# Fitting a minibinder to adenylyl-sulfate kinase

How does a small protein grip a surface where charged side chains sit right beside oily ones? Covering the oily groups is favorable, but a charge taken out of water usually needs a partner. This site on adenylyl-sulfate kinase from Staphylococcus carnosus poses that problem to a 63-residue minibinder.

Target sequence: MVKSQNITWHDSEVTKNERQEKNGHKSVVLWFTGLSGSGKSTISVALEKALFERGVRSYRLDGDNIRHGLNNNLGFSPEDRKENIRRIGEVSKLLSDAGLITLTAFISPYREDRDHVREILEDGEFVEVYTKASVAACEERDPKQLYKKVRAGEIKNFTGIDAPYEAPEDPEIIVDTEENSVEEAVEQIIQYLEDQKVI

Starting binder: QPPRSADSYEEYLDDAVRRARRRYRGGDERGAKRILYEAVDDDDWYAAAALFNYLLRKVLEDR

Predicted complex (target, then binder):
Amino acid sequence: MVKSQNITWHDSEVTKNERQEKNGHKSVVLWFTGLSGSGKSTISVALEKALFERGVRSYRLDGDNIRHGLNNNLGFSPEDRKENIRRIGEVSKLLSDAGLITLTAFISPYREDRDHVREILEDGEFVEVYTKASVAACEERDPKQLYKKVRAGEIKNFTGIDAPYEAPEDPEIIVDTEENSVEEAVEQIIQYLEDQKVI
Amino acid sequence: QPPRSADSYEEYLDDAVRRARRRYRGGDERGAKRILYEAVDDDDWYAAAALFNYLLRKVLEDR
């Protein structure tokens, strides 16, 4: 029996499932969270390169480019910082629907805000990657010398010191950056994606 | 983009503060804040906000 040309499908509709089939991988949002200096940015940059070399279609959202573009009408109020996360979640959803593995690497300190992004995505589509490191370890690294200024009393309301960071309770991936190199962290994340049949 | 080394980044921020201070003293508060906003290296809006407020305080303290 010949399956007819369009009887089982919409001729003009391209679904997320069809994009994933053509790409040869599923789409997820890798949502990195962790303290400043925990390794989020470094690991996400290295992971993006590793995915690219494997032929995976990915895109990493750059917080500075977002701030100066999509979110250029937002300031630094608590309400605007919450709205920033919400918009990033919506962009991530669109990129995932377009067939990409999306990487975001923002502190996003509040569980409520991360959980909202989880809620707007499909089951299994939100992959929370917790870059776990103690404040002491992050402070020792201090790549931008921010912790030095915080301890001198110069910077106030800094996440993890005098502003909250709410660690994930049940993240899909925990990367202990005190115990693992960048390369080991990337391999751990790739192994997870393989185990979940994403890639 | 700001430099990534600790010494270079601190010098970059000090220069931004000096430029912003000149604008502020000249009556251009909006321009001063814009200089600081653009100078902040922000992997994250929370870290960026904290740094921005610190730099702004330095500009205002100089008179």
């Amino acid at each position: 029996m010949v399956k007819s040309q369009n009887i089982t499908w919409h001729d003009s509709e391209v679904t997320k499932n069809e994009r994933q089939e053509k790409n040869g991988h599923k789409s997820v949002v890798l949502w990195f969270t962790g303290l400043s200096g925990s390794g989020k940015s470094t690991i996400s940059v290295a992971l993006e390169k590793a995915l690219f070399e494997r032929g995976v279609r990915s895109y990493r959202l750059d917080g500075d480019n977002i701030r100066h573009g999509l979110n250029n009408n937002l300031g630094f109020s608590p309400e605007d910082r919450k709205e920033n996360i919400r918009r990033i979640g919506e962009v991530s959803k669109l990129l995932s629907d377009a067939g990409l593995i999306t990487l975001t690497a923002f502190i996003s300190p509040y569980r409520e805000d991360r959980d909202h992004v989880r809620e707007i995505l499909e089951d299994g589509e939100f992959v929370e990657v917790y870059t776990k490191a103690s404040v002491a370890a992050c402070e020792e690294r201090d790549p931008k010398q921010l912790y030095k200024k915080v301890r001198a009393g110069e910077i106030k309301n800094f996440t993890g010191i005098d502003a909250p960071y709410e660690a994930p309770e049940d993240p899909e991936i925990i990367v202990d950056t005190e115990e693992n190199s960048v390369e080991e962290a990337v391999e751990q994340i790739i192994q997870y994606l393989e185990d979940q049949k994403v890639i | 983009q700001p430099p990534r080394s600790a010494d270079s980044y601190e010098e970059y921020l000090d220069d931004a503060v000096r430029r912003a201070r000149r604008r502020y003293r000249g009556g251009d508060e909006r321009g001063a804040k814009r200089i600081l906003y653009e100078a902040v290296d922000d992997d994250d809006w929370y870290a960026a906000a904290a740094l921005f407020n610190y730099l702004l305080r330095k500009v205002l303290e100089d008179r």

Every structure and binding effect described here is computed, and none is measured. Each mutant is compared with the parent sequence, meaning the best design so far.

## The N-terminal region and helix 3

Binder Pro2 lies in a loop and has no steady contact with the target. Does P2R do anything to binding at all?

Not really: it is predicted to be neutral, and the parent sequence stays. The mutant cannot be placed reliably enough to assign contacts.

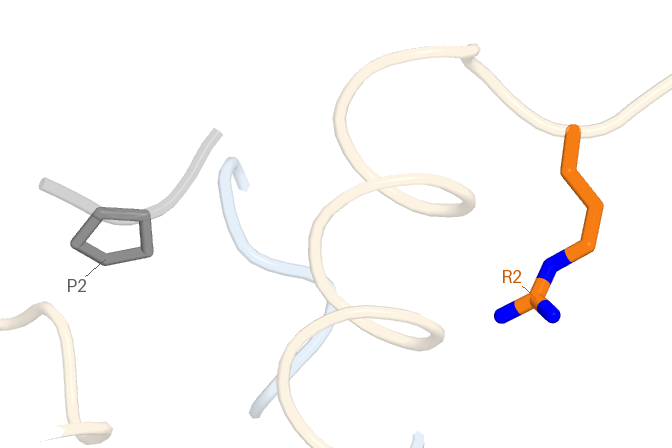
P2R, with the old binder laid onto the new pose, old side chain gray and new orange; target residues, blue in close-ups, are too distant to draw. Dashes in these pictures mark polar contacts in a single prediction; the description keeps to bonds found in a majority of the models.

In binder helix 3, Tyr46 rests against target Arg81, Pro109 and Tyr110, and Leu51 against target Leu146. Is binding diminished in the Y46E+L51V mutant?

Yes, predicted binding is diminished, and the pair is dropped. The pose is uncertain. Both changes remove nonpolar surface, so either could be responsible.

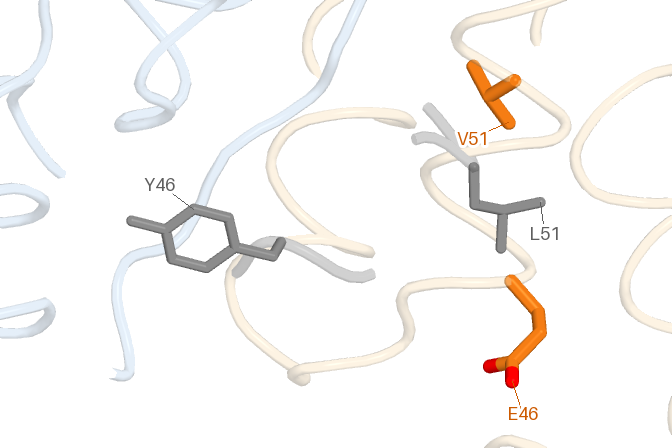
Y46E+L51V, with the old binder laid onto the new pose and no target residue near enough to draw.

Binder Trp45, in helix 3, nestles among target Arg67, Asn71, Leu74, Phe76, Arg81 and Asn84. How would binding shift if the binder took on W45Q?

It would probably not shift much, and tryptophan stays. That is surprising for so well-connected a ring, and without a dependable pose the contacts offer no explanation.

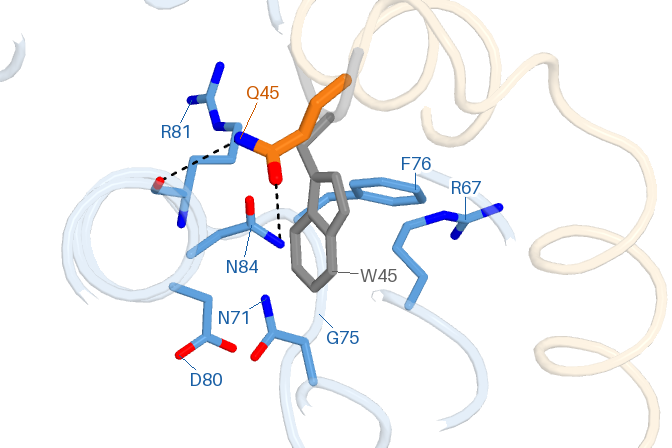
W45Q, with target Arg67, Asn71, Phe76, Arg81 and Asn84 among the residues shown.

Binder Tyr9, in helix 1, leans on target Lys144. Does Y9W affect binding at all?

Not appreciably, by prediction, so it is not kept. One aromatic ring may substitute for another, though the new ring's placement is unresolved.

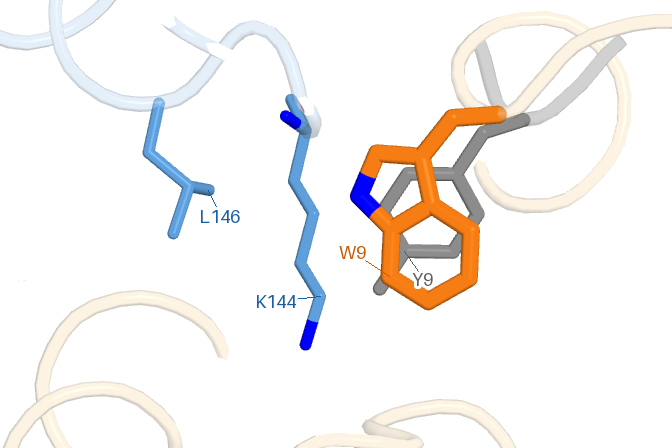
Y9W beside target Lys144 and Leu146.

Binder Tyr54, in helix 3, lies against target Lys149, Glu154 and Ile155 and hydrogen-bonds to Glu154, while binder Pro2 has no regular partner. Is binding diminished in the P2R+Y54M mutant?

No, predicted binding is enhanced, and this becomes the parent sequence. Met54 keeps the same neighbors without the hydrogen bond. Arg2 forms a salt bridge with target Asp64, though near the like-charged Arg67. Since P2R alone is neutral, the gain plausibly comes from methionine's flexible fit or from the combination.

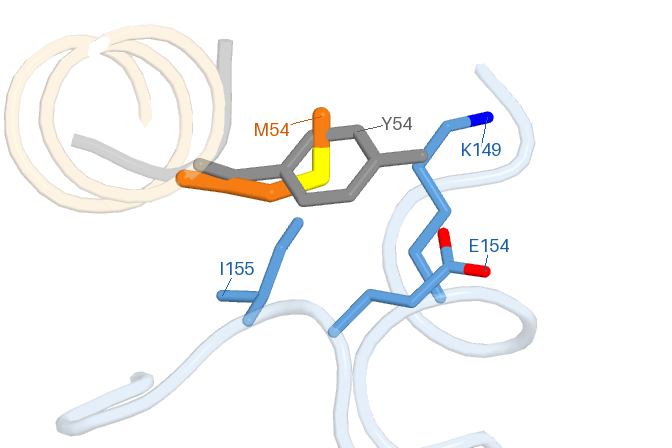
Y54M against target Lys149, Glu154 and Ile155.

Binder Tyr46 still covers target Arg81, Pro109 and Tyr110. How would binding shift with Y46E alone?

It would likely weaken greatly, and the change is discarded. No reliable pose emerges. In this parent sequence, glutamate apparently cannot make up for the ring's packing.

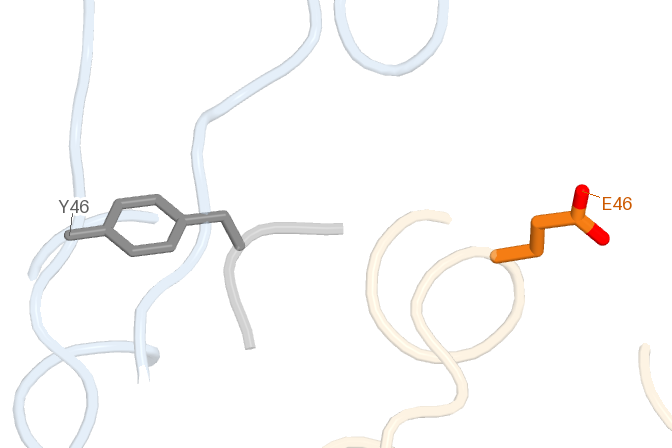
Y46E, with the old binder overlaid on the new pose and no target residue within drawing distance.

## The acidic loop and its flanking helices

Binder Asp42, in the loop between helices 2 and 3, now only grazes target Asp64, Arg67 and Lys144. Does D42V do anything to binding?

Not really: it is computed to be neutral and is left behind. Val42 brushes target Asp64 and Leu146. Binder Asp44 gains a salt bridge to target Lys40, but binder Arg2 loses its own and moves against the positive target Lys144. These effects may cancel.

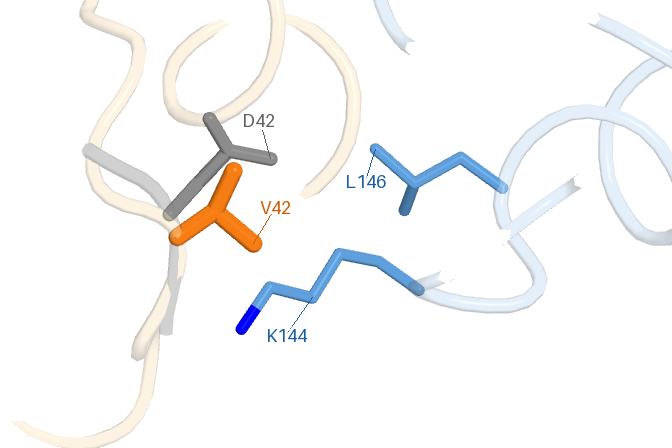
D42V near target Lys144 and Leu146.

Binder Ala49, in helix 3, sits against target Phe76. Is binding diminished in the A49G mutant?

No, predicted binding is about the same, and the parent sequence stands. Gly49 only skims target Phe76 and Arg81, while binder Arg2 and Glu38 gain hydrogen bonds to target His68, perhaps offsetting the missing methyl group.

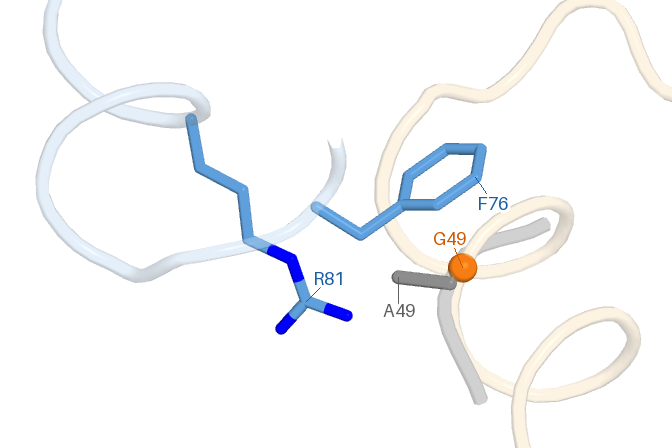
A49G near target Phe76 and Arg81.

Binder Glu38, in helix 2, has no lasting contact, and Phe52, in helix 3, meets target Phe76. How would binding shift with E38D+F52Y?

It would probably strengthen, and both changes carry forward. Asp38 lightly touches target His68, and Tyr52 stays against target Phe76. These small differences neither explain the gain nor show which change supplies it.

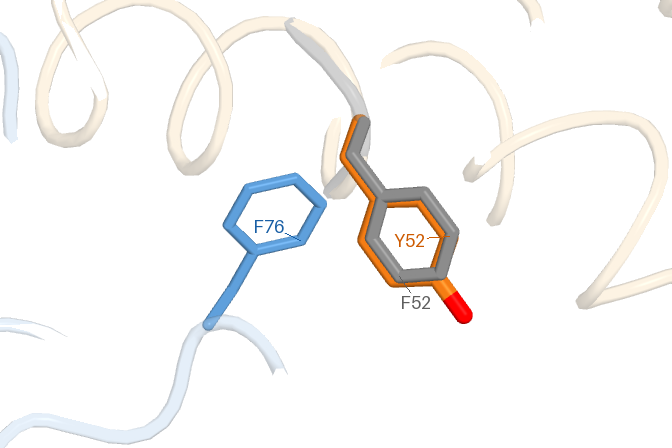
F52Y beside target Phe76.

Binder loop residue Val40 touches target Phe76 and makes a backbone hydrogen bond to target Arg67. Binder Ala47, in helix 3, just reaches target Leu146 and Phe158. Does V40Y+A47K do anything to binding?

Yes, it sharply weakens predicted binding and is dropped. The new contacts are uncertain. Tyrosine may crowd the loop, or lysine may bring a charge into oily surroundings.

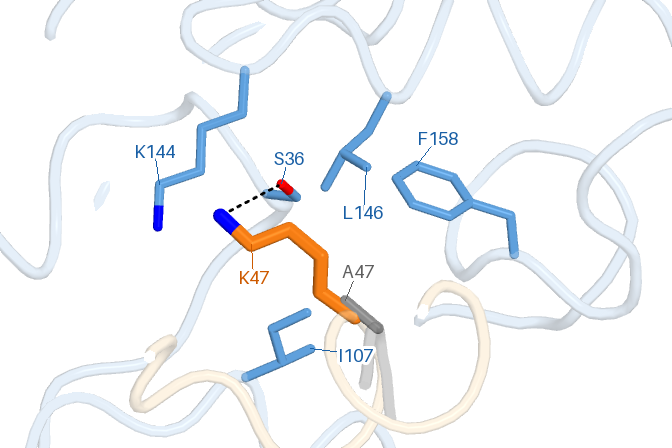
A47K among target Ser36, Ile107, Lys144, Leu146 and Phe158.

Binder Asp38 grazes target His68, and binder Asp42 grazes target Asp64 and Arg67. Is binding diminished in the D38L+D42K mutant?

Yes, predicted binding is greatly diminished, so both aspartates stay. There is no trustworthy pose, but removing two negative charges and adding a positive one may suit this arginine- and lysine-rich site poorly.

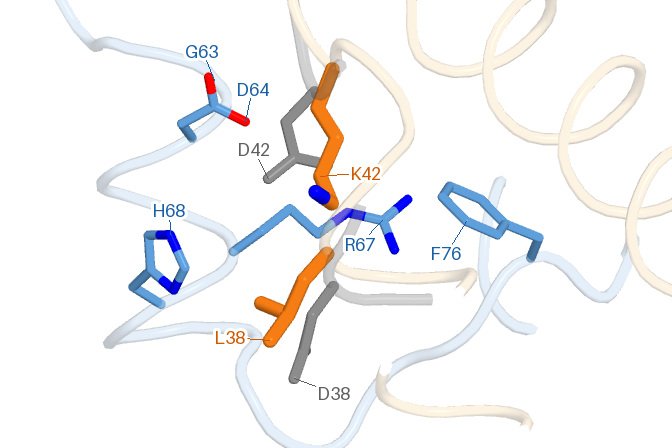
D38L+D42K with target Gly63, Asp64, Arg67, His68 and Phe76.

Binder Tyr46 contacts target Arg81, Pro109 and Tyr110, and binder Met54 contacts target Lys149, Glu154 and Ile155. How would binding shift with Y46E+M54Y?

It would likely weaken a great deal, and neither change is kept. The pose is unresolved. Y46E has already been costly alone, so the return to Tyr54 need not be the cause.

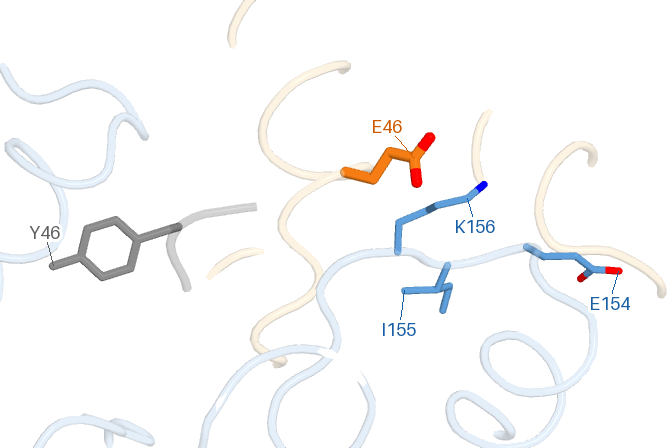
Y46E, with the old binder laid onto the new pose and target Glu154, Ile155 and Lys156 drawn.

Binder Tyr37, in helix 2, rests on target Arg67 and Phe76, with hydrogen bonds to Arg67 and the backbone of Leu74. Binder Ala50, in helix 3, skirts target Ile155 through Phe158. Does Y37T+A50F alter binding at all?

Yes, it weakens predicted binding, and the parent sequence remains. Phe50 settles against target Ile155, Asn157 and Phe158, but Thr37 scarcely reaches target Arg67 and His68. Binder Asp41 gains a salt bridge to target Arg67 while nearing the like-charged Asp62. Binder Arg2 and Asp43 lose salt bridges, and Val40 its hydrogen bond. The losses seem to outweigh the new packing, though neither change is tested alone.

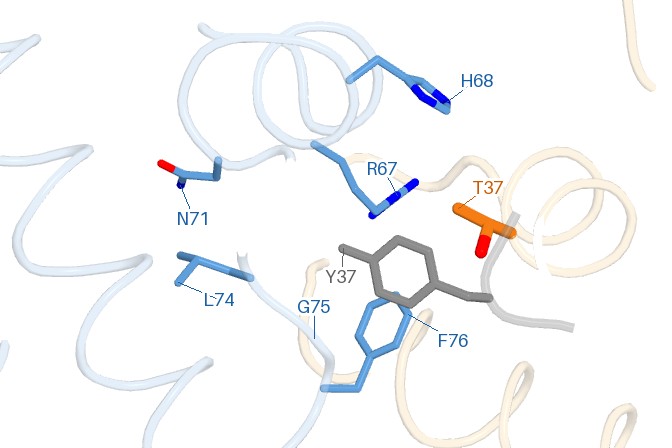
Y37T with target Arg67, His68, Asn71, Leu74, Gly75 and Phe76.

Binder Val40 still touches target Phe76 and bonds through its backbone to target Arg67, while binder Tyr46 lies on target Arg81, Pro109 and Tyr110. Is binding diminished in the V40P+Y46E mutant?

No, it is predicted to be enhanced, and the mutant becomes the parent sequence. Pro40 keeps the backbone bond but leaves target Phe76. Glu46 forms a salt bridge with target Arg81 and lies against it, Ile107 and Pro109. Binder Trp45 trades target Arg67 and Asn71 for Asp80, and binder Tyr37 loses its bond to target Leu74.

Proline restricts the backbone and may set the loop so that glutamate can reach a partner. That would fit the earlier Y46E losses, all with Val40, but V40P is never tested alone.

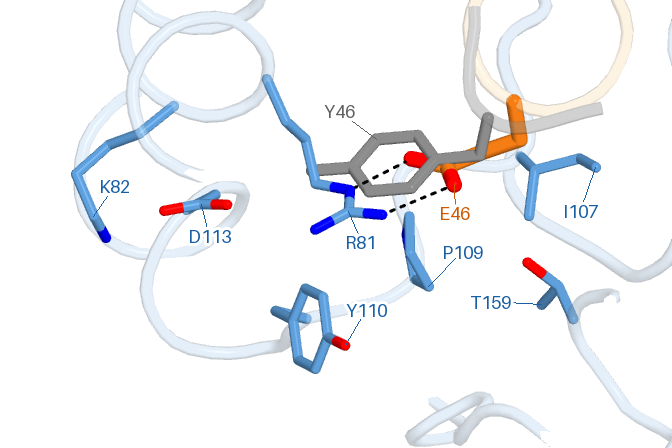
Y46E with nearby target residues, including Arg81, Ile107, Pro109 and Tyr110.

In this parent sequence, binder Ala49 still rests on target Phe76. How would binding shift if the binder took on A49G?

It would probably strengthen slightly, and the change is kept. Gly49 hardly meets target Phe76, but binder Tyr37 regains its bond to target Leu74. Binder Asp44 pairs with target Lys40, and binder Asp43 trades target Ser41 and Lys144 for the backbone of Asp64. Since A49G is neutral earlier, any benefit from the extra room seems to depend on the surrounding sequence.

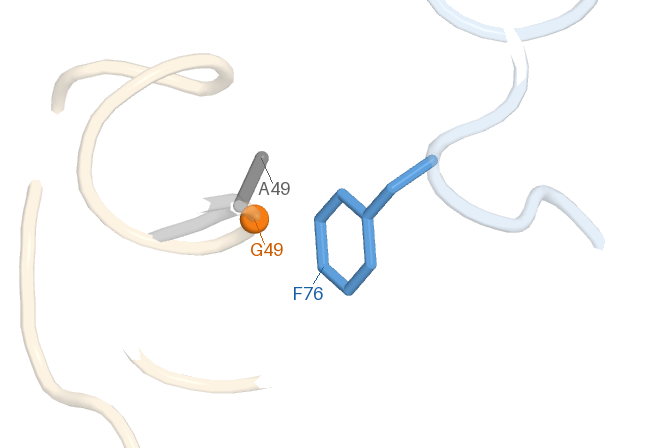
A49G beside target Phe76.

## The whole interface

The best design carries P2R+E38D+V40P+Y46E+A49G+F52Y+Y54M. It is predicted to bind far better than the start, with moderate confidence in the modelled interface.

Final sequence: QRPRSADSYEEYLDDAVRRARRRYRGGDERGAKRILYDAPDDDDWEAAGALYNMLLRKVLEDR

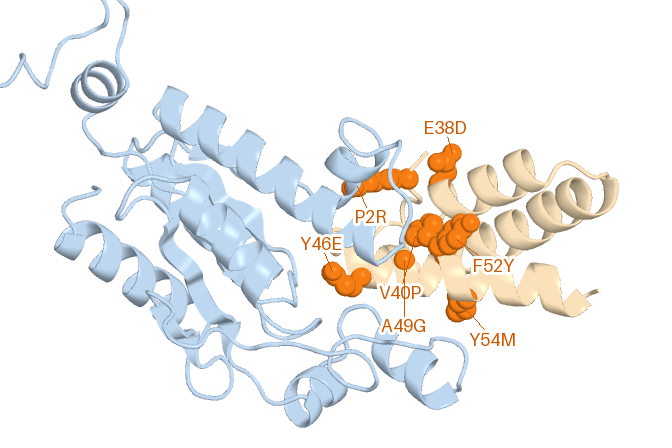
The final complex, with the target pale blue, the binder pale orange and side chains that differ from the start as orange spheres.

The predictions favor a binder that surrounds target Phe76 with aromatic rings, here Tyr37, Trp45 and Tyr52, although glutamine is tolerated at 45. Nonpolar Ala50, Leu51 and Met54 cover the patch around target Leu146, Lys149 and Ile155, and position 49 can be very small.

They also favor acids facing the target's lysines: binder Glu10, Asp42 and Asp44 pair with target Lys149, Lys144 and Lys40, respectively. Position 46 does better as tyrosine alongside Val40, while glutamate there is favored together with Pro40.

The predictions argue against Glu46 without that proline, and against three paired changes: a bulky ring at 40 with lysine at 47, leucine and lysine replacing the acids at 38 and 42, and threonine at 37 with phenylalanine at 50.